# Substitutions in a Nanobody Modelled Against an Olsenella PTS EIIA Domain

The starting design was a 122-residue nanobody directed at a PTS EIIA type-1 domain-containing protein from Olsenella. All structures and binding effects described here were computed, and would need confirmation by experiment. Numbering is sequential along each chain, with no antibody scheme applied.

Target: MFTGAQRAEEPDPLQILSPATGRVVRMADIPNPVFSEGMMGVSVGVWPDDDEVRCPVDGTVTVAMPHAYGISTSGGVEVIVHVGVDTVEMRGEGFDVRVAKGRRVLAGQTLVRVDRGKVAQAGYPDVVILAVSNTDELISSGRAVREVAPAQVTAGDVLMEVTL

Starting design: QVQLVESGGGSVQPGESLRLSCQASGRLDSFVAVAWYRQAPGKQRELVARITSGGTIKYGDSAWGRFTISRDNTRNTVYLQMTSLNVEDTAVYYCNGAKLLSKVVLLIYSYWGRGTQVTVSS

The two are predicted to dock like this:
């Protein structure tokens, strides 16, 4: 299980928080094969109960599009929050983006407020998808990426962990 | 543009069988995977079955032991053979295929059919 040459310098596990409140959907059941087949790394979905999508980790925003956000942690974990399925087709309509590329963000901070009524009217699933996009790199360096959530979460509950 | 068109839905009695078809207008194997999902009234969409371009198959919990997914690349068609149908299988069944167009700007595009209704009632 561990230990490097120096105990005090062992990386702490990273807890990745749920960006949404709602029902958890396991990776295989995400209604998009790119995520459910693991092309974006270990992934989990949350069918949301409200309109707020929150940052899952402390880090720096690497991508900020209305429907999708990338965040890089200081520990080298790269996380994606993808809002809905095919919502890129909405071209930002109904998305009140609260962050920008290059900005520092904290876990729990709002990334975007989503008018789920408009998403539904456009005919798209509103599932919020969380992925660790550099899963393969982390595994090759000796880390593990795991989904740990129960069937129902509140935003800010632990949804995934990256461990040594 | 690639389109996915479902057919084969209808009304049947409990215990009967149906075969659904999803026909792609372009190359079927250009998708990462093709899948069947279903959505019953008042429920969220759920995976029924998925087949990858390499032929790997996964079934959702509701399909266990009763449904078979297959594909025919020469006809650009994915099939869902459903047997031993019961009332709980009543739903709109959707075909889905997805592509990863750009990982750098997080551009993922999926293709959904319009769905085909399956109704199981006595």
């Amino acid at each position: 299980m561990f230990t490097g040459a120096q105990r005090a310098e062992e990386p702490d596990p990273l807890q990745i928080l749920s960006p949404a409140t709602g029902r958890v959907v396991r990776m295989a059941d995400i209604p998009n094969p790119v995520f459910s087949e693991g092309m974006m790394g270990v992934s989990v979905g949350v069918w949301p109960d409200d309109d707020e999508v929150r940052c899952p980790v402390d880090g720096t925003v690497t991508v900020a599009m209305p429907h999708a956000y990338g965040i890089s942690t200081s520990g080298g974990v790269e996380v994606i929050v993808h809002v809905g399925v095919d919502t890129v087709e909405m071209r930002g309509e109904g998305f009140d983006v609260r962050v920008a590329k290059g900005r520092r963000v904290l876990a729990g901070q709002t990334l975007v407020r989503v008018d789920r009524g408009k998403v539904a009217q456009a005919g798209y699933p509103d599932v919020v998808i969380l992925a660790v996009s550099n899963t393969d790199e982390l595994i090759s360096s000796g880390r593990a990426v795991r989904e740990v959530a129960p069937a129902q979460v509140t935003a800010g509950d632990v949804l995934m962990e990256v461990t040594l | 543009q690639v389109q996915l068109v479902e057919s084969g839905g209808g009304s049947v009695q409990p215990g009967e069988s149906l075969r659904l078809s999803c026909q792609a207008s372009g190359r079927l194997d250009s998708f990462v995977a093709v899948a069947w999902y279903r959505q019953a009234p008042g429920k969220q969409r759920e995976l029924v079955a998925r087949i990858t371009s390499g032929g790997t198959i996964k079934y959702g919990d509701s399909a266990w032991g009763r449904f078979t997914i297959s594909r025919d690349n020469t006809r650009n068609t994915v099939y869902l053979q459903m047997t031993s149908l019961n009332v709980e299988d009543t739903a709109v069944y959707y075909c889905n295929g997805a592509k990863l167009l750009s990982k750098v700007v997080l551009l993922i595009y999926s293709y959904w059919g319009r769905g085909t209704q399956v109704t199981v009632s006595s």

The nanobody sat against a short target helix, with CDR1 Ala33 on target Pro33, Val32 on target Val34 and Met39, and CDR2 Arg50 salt-bridged to target Glu37. Framework Tyr37 and Trp112 packed on target Pro31. From CDR3, Leu100 and Ile108 covered target Val34 and Met40, while Leu106 reached target Val63, Ala68, Tyr69 and Ile80. Tyr109 and Ser110 hydrogen-bonded to target Glu89 and Asp86, respectively. Each design was made from, and compared with, the best so far, called the template.

Design 1. The L107I variant, modelled with the target, was seemingly a weaker binder. CDR3 Leu107 had only grazed target Val88, yet the isoleucine variant could not be placed reliably. So marginal a contact did not explain the loss.

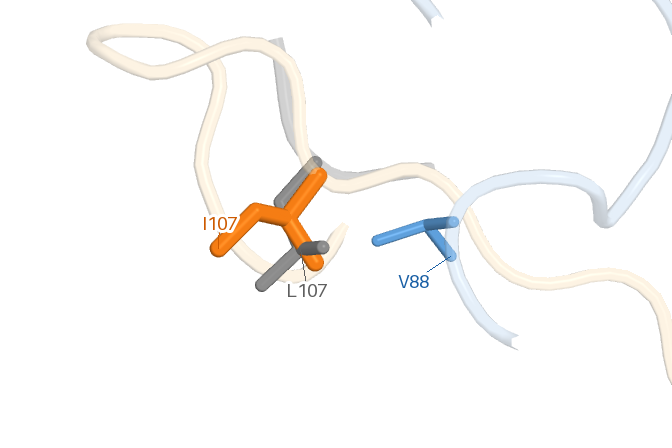
Substitution L107I near target Val88, with the old side chain gray, the new one orange and target residues blue. Each close-up shows one of several predicted models, with close polar atoms joined by dashes; the description keeps to bonds found in a majority of the models.

Design 2. The affinity of K103V/I108V/Y109F was estimated to be lower than the template's, and its position was uncertain. Within CDR3, Lys103 had packed on target Met40, and Ile108 on target Val34, Phe35 and Met40. Shortening both may have loosened this packing, while phenylalanine lacked the hydroxyl that Tyr109 could offer target Glu89.

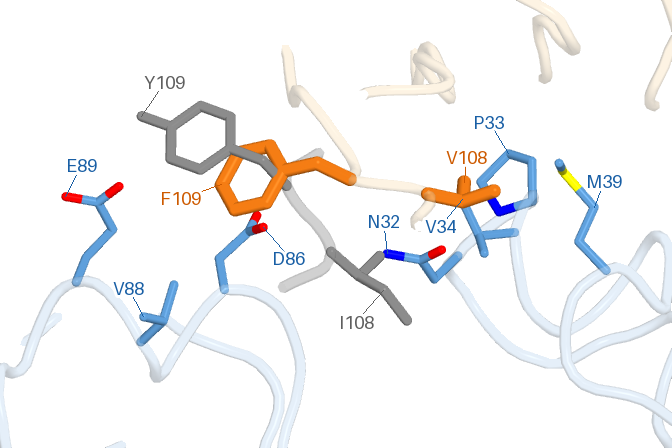
I108V and Y109F laid onto the earlier design's pose, near target Val34, Met39 and Glu89.

Design 3. As for R50N/K103P/L107R/Y109S, the nanobody was predicted to bind far worse, with no dependable binding mode. Asparagine could not reproduce the salt bridge from Arg50 to target Glu37, and serine lacked the ring that had rested on target Glu89. Proline may also have constrained CDR3, but the four effects were inseparable.

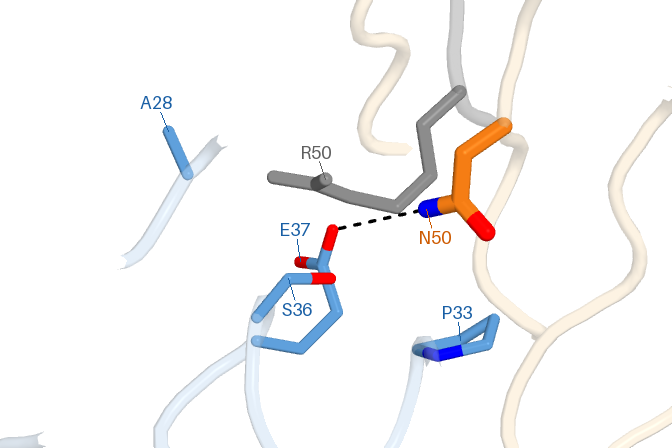
R50N beside target Pro33, Ser36 and Glu37.

Design 4. What V32A/A33S/V105E/Y109R did was boost predicted binding, making this the new template. In CDR1, Ala32 kept target Val34 but lost Met39, and Ser33 stayed on target Pro33. Glu105, like the valine before it, only skimmed the target near Met65, and Arg109 gave up the tyrosine's hold on target Glu89. CDR2 Thr52 gained a hydrogen bond to target Glu37, which may have helped, although no single substitution could be credited.

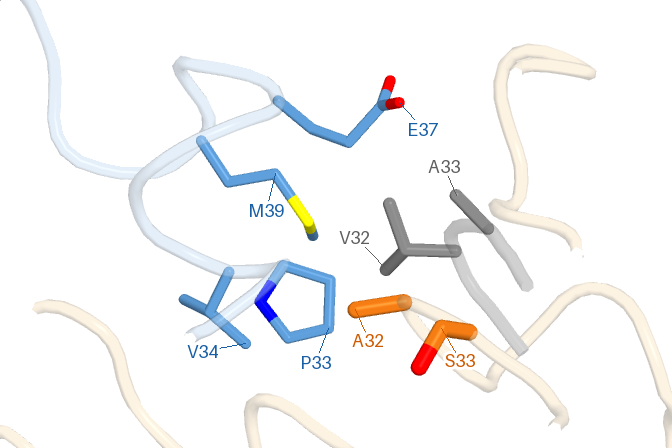
V32A and A33S with target Pro33, Val34, Glu37 and Met39.

Design 5. Seemingly, the computed affinity of L107I was lower than the template's. Here Leu107 packed on target Met65, whereas isoleucine found no lasting partner. Ala32 gained target Met39, but Ser33 left target Pro33, and the hydrogen bonds from Thr52 to target Glu37 and Lys103 to the target Met39 backbone disappeared. Branching nearer the backbone may have shifted the fit in this template.

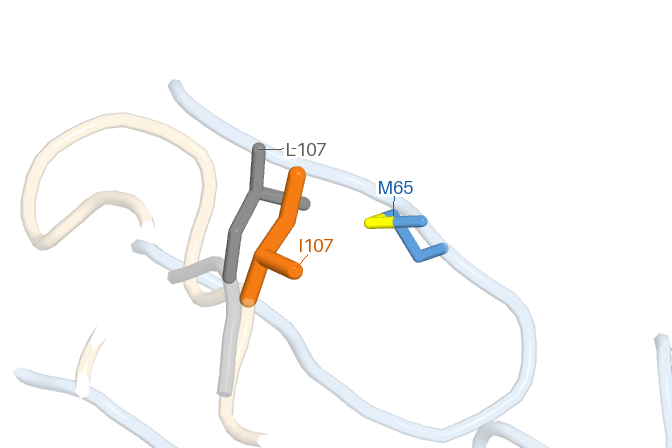
L107I beside target Met65.

Design 6. The S110T variant appeared in the model to be a far weaker binder. Threonine retained the serine's hydrogen bond to target Asp86 and added one through the backbone, while Leu107 came off target Met65. These modest changes did not account for so large a decline.

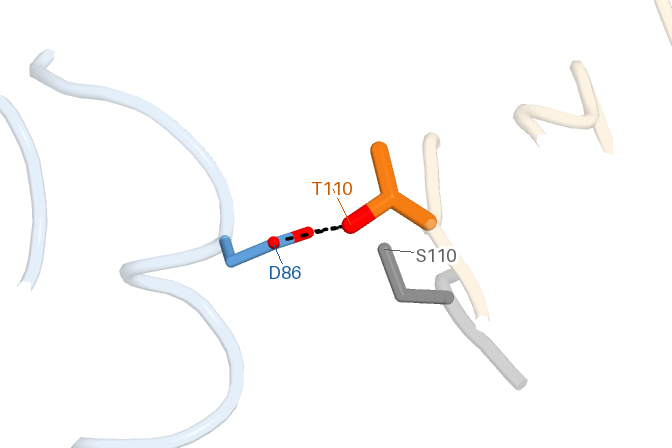
S110T beside target Asp86.

Design 7. The affinity of A32V/S53T/L100I/V104F was estimated to fall below the template's. Val32 exchanged target Val34 for Met39, and Ile100 kept only Val34 where leucine had also covered target Met39 and Met40. Positions 53 and 104 engaged little before or after. Leu106 gained a backbone hydrogen bond to target His67, perhaps outweighed by the loss of hydrogen bonds from Thr52 to target Glu37 and Lys103 to target Ser133.

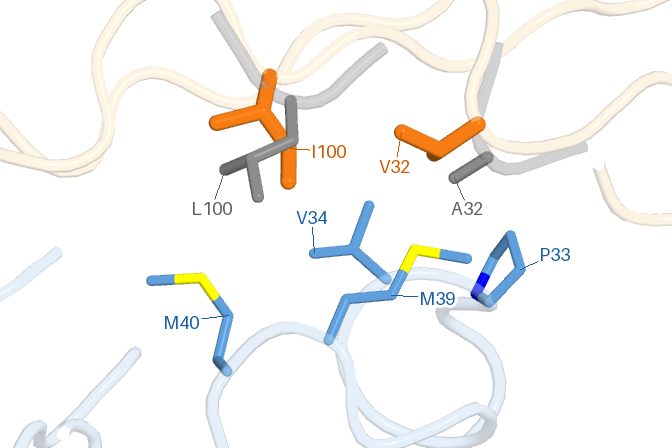
L100I and A32V with target Pro33, Val34, Met39 and Met40.

Design 8. With A98V/L100S/L106G/S110A, the nanobody ended up binding far worse in the prediction and had no clear placement. Ala98 had hardly met target Pro33, but Leu100 had covered the patch around target Val34, and Leu106 the strand residues around target Val63. Removing both leucines probably sacrificed much hydrophobic burial, and Ala110 had no hydroxyl for target Asp86.

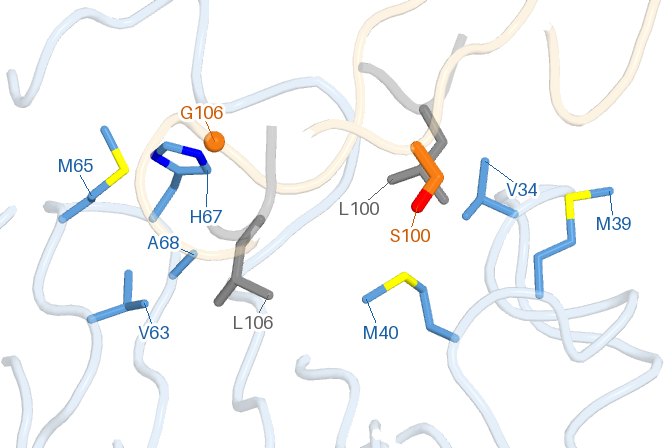
L106G and L100S with target Val34, Met39, Met40, Val63 and Ala68.

Design 9. The effect of G54T/L100Y/L107M was to reduce predicted binding sharply, leaving the arrangement of the complex uncertain. CDR2 Gly54 had lain just within reach of target Glu37, and Leu107 on target Met65. Tyrosine may have been too bulky for the place Leu100 occupied against target Val34, Met39 and Met40, though this was not tested alone.

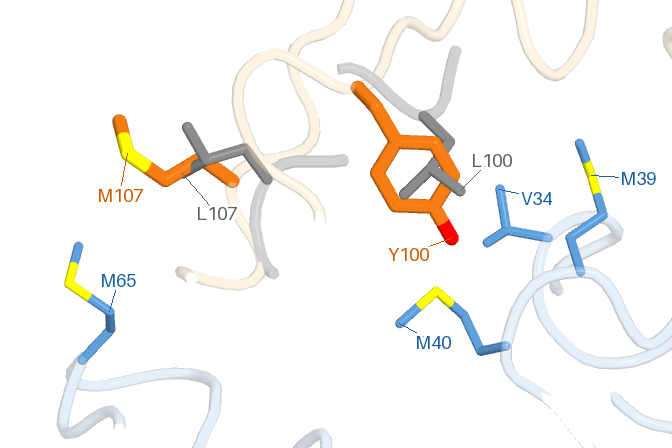
L100Y and L107M with target Val34, Met39, Met40 and Met65.

Design 10. The computed affinity of T52L/L107I/S110T was seemingly higher, and it became the template. Leu52 traded the hydrogen bond to target Glu37 for packing on both Glu37 and Met39, while Arg50 regained its salt bridge to that glutamate. Ile107 left target Met65 and brushed His67, and Thr110 both packed on and hydrogen-bonded to target Asp86. Ala32 moved onto target Met39 as Leu100 and Lys103 withdrew from it. L107I and S110T had each fared worse alone, so their effects apparently depended on the accompanying substitutions.

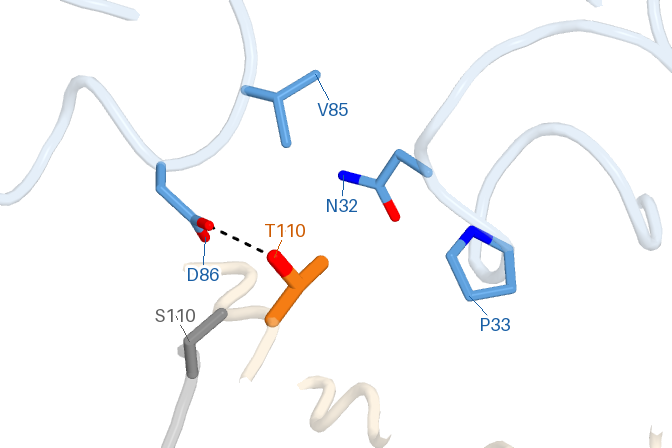
S110T with target Asn32, Pro33, Val85 and Asp86.

Design 11. Modelled in complex, S33N/R50Y/A98V was seemingly a much weaker binder. Asn33 stayed on target Pro33, while Val98 moved from that proline to target Val34. Tyr50 offered target Glu37 a neutral hydrogen bond in place of a salt bridge, and Thr110 lost its packing and backbone bond to target Asp86. Poorer pairing with both acids was a plausible cause.

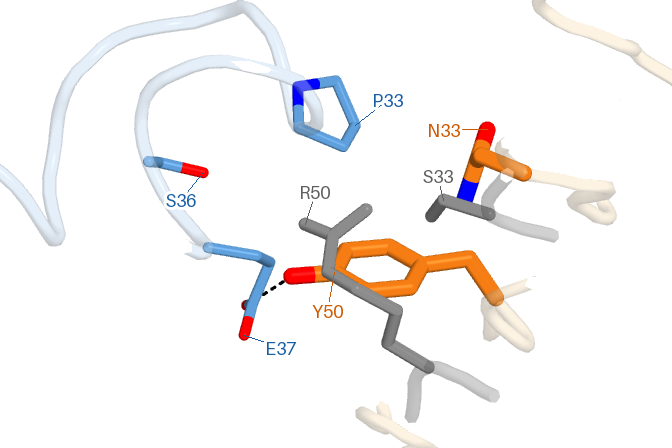
R50Y and S33N with target Pro33, Ser36 and Glu37.

Design 12. The affinity of V104F/E105D/R109T was estimated to be far below the template's, and no trustworthy complex emerged. Val104 and Glu105 had made only glancing contacts around target Val63, but Arg109 by now formed a salt bridge with target Glu89. Short, neutral threonine could not replace it, which may have contributed.

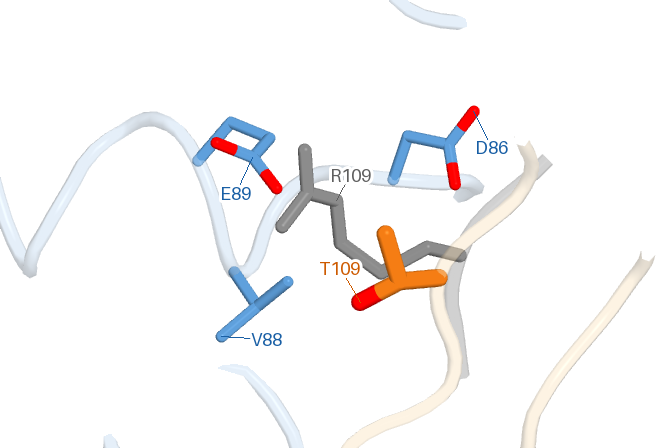
R109T with target Asp86, Val88 and Glu89.

Design 13. As for L52M/L100D/I108F/R109F, predicted binding was far worse and the orientation unresolved. Met52 replaced a leucine fitted against target Glu37 and Met39, and Asp100 introduced charge near hydrophobic target Met40. Phe108 may have crowded target Val34 and Phe35, where isoleucine had packed, and Phe109 could not form the salt bridge to target Glu89.

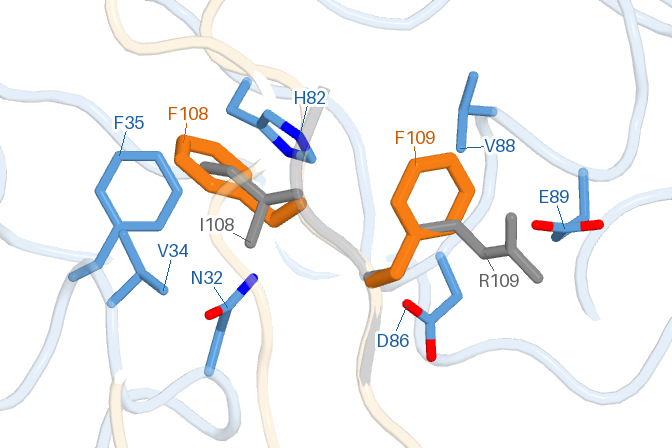
I108F and R109F laid onto the earlier design's pose, near target Val34, Phe35, Asp86 and Glu89.

Design 14. What L52F did was cut predicted binding severely. Leu52 had packed on target Glu37 and Met39, but the variant could not be positioned with confidence. As the only substitution, the rigid ring was implicated directly, perhaps because it was too large for that space.

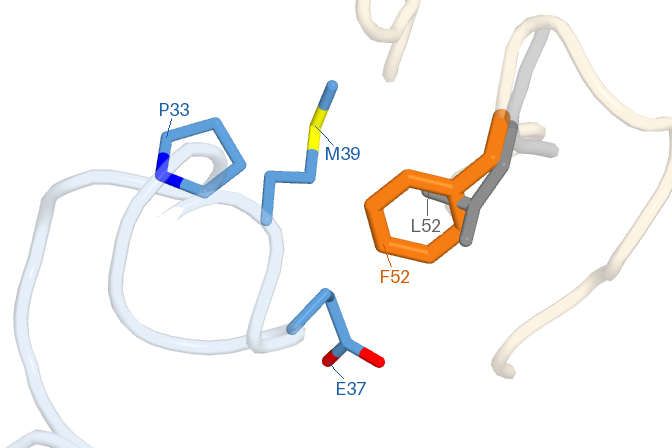
L52F with target Pro33, Glu37 and Met39.

Design 15. Seemingly, L100I had higher computed affinity than the template, which it replaced. Leu100 had scarcely reached target Met40, whereas isoleucine packed on target Val34. Lys103 left target Met40, but Ile107 gained target Val88 and Arg109 added a salt bridge to target Asp86. The substitution, also present in the lower-ranked design 7, may here have reseated CDR3 more snugly.

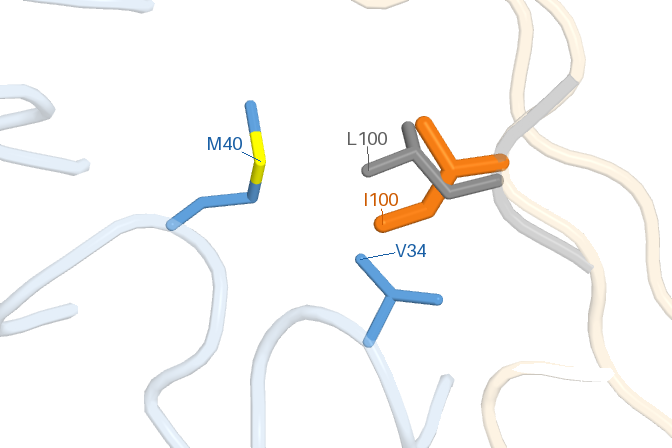
L100I with target Val34 and Met40.

Design 16. The K58R/E105I/I107F variant was, as modelled, a weaker binder. CDR2 Arg58 preserved the lysine's salt bridge to target Glu37 and added packing there. Ile105 packed on target Met65, which glutamate had only grazed, and Phe107 stayed on target Val88. However, Arg109 lost its bridge to target Asp86, which possibly cost more than the added packing returned.

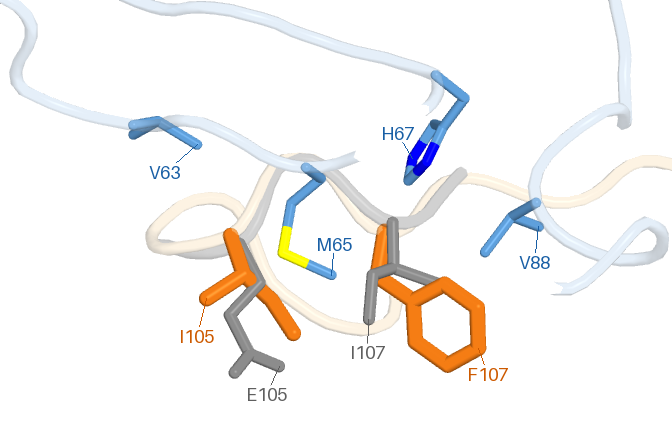
E105I and I107F with target Val63, Met65, His67 and Val88.

Design 17. The affinity of L52V/L106V/R109F was estimated to be much lower than the template's. Val52 retained the leucine's partners, but the shorter Val106 lost target Val63. Phe109 still packed on target Val88 and Glu89 but forfeited both salt bridges, and Ile107 left that valine. New contacts from Ile100 and Lys103 around target Met39 and Met40 apparently did not compensate.

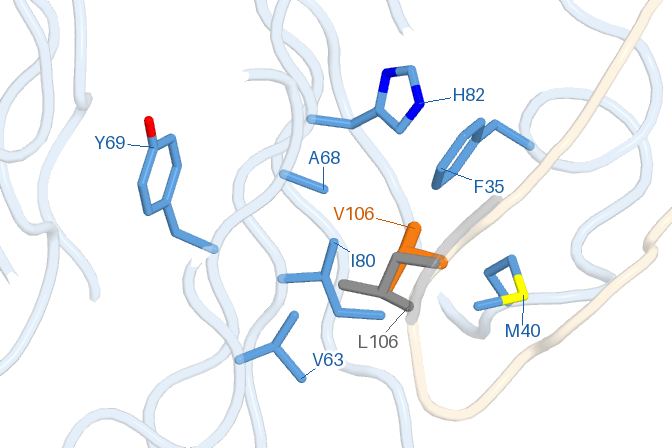
L106V with target Val63, Ala68, Tyr69 and Ile80.

Design 15 was the best overall, carrying V32A/A33S/T52L/L100I/V105E/L107I/Y109R/S110T. Its interface was modelled with confidence, and its predicted binding was far better than that of the starting design.

Final design: QVQLVESGGGSVQPGESLRLSCQASGRLDSFASVAWYRQAPGKQRELVARILSGGTIKYGDSAWGRFTISRDNTRNTVYLQMTSLNVEDTAVYYCNGAKILSKVELIIRTYWGRGTQVTVSS

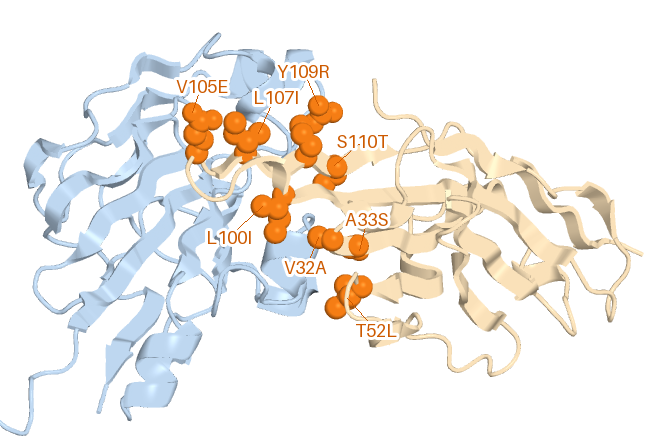
The whole final complex, with the target pale blue, the binder pale orange and side chains that differ from the start as orange spheres.

The predictions favored medium-sized aliphatic side chains on the target's hydrophobic patches: binder Leu52 on Met39, Ile100 and Ile108 on Val34, Ile107 on Val88, and Leu106 across Val63, Ala68 and Ile80. Small residues at binder positions 32, 33 and 98 fitted around target Met39 and Pro33. The target's acids were best served by positive or hydrogen-bonding partners, with binder Arg50 and Lys58 at Glu37, Arg109 at Asp86 and Glu89, and Thr110 at Asp86.

The predictions argued against phenylalanine at binder position 52 and, less directly because the substitutions came in groups, against shortening Leu106, introducing aromatic rings at 100 or 108, or removing the charge at 50 or 109. Even conservative exchanges at 100, 107 and 110 were favored only in certain sequence backgrounds.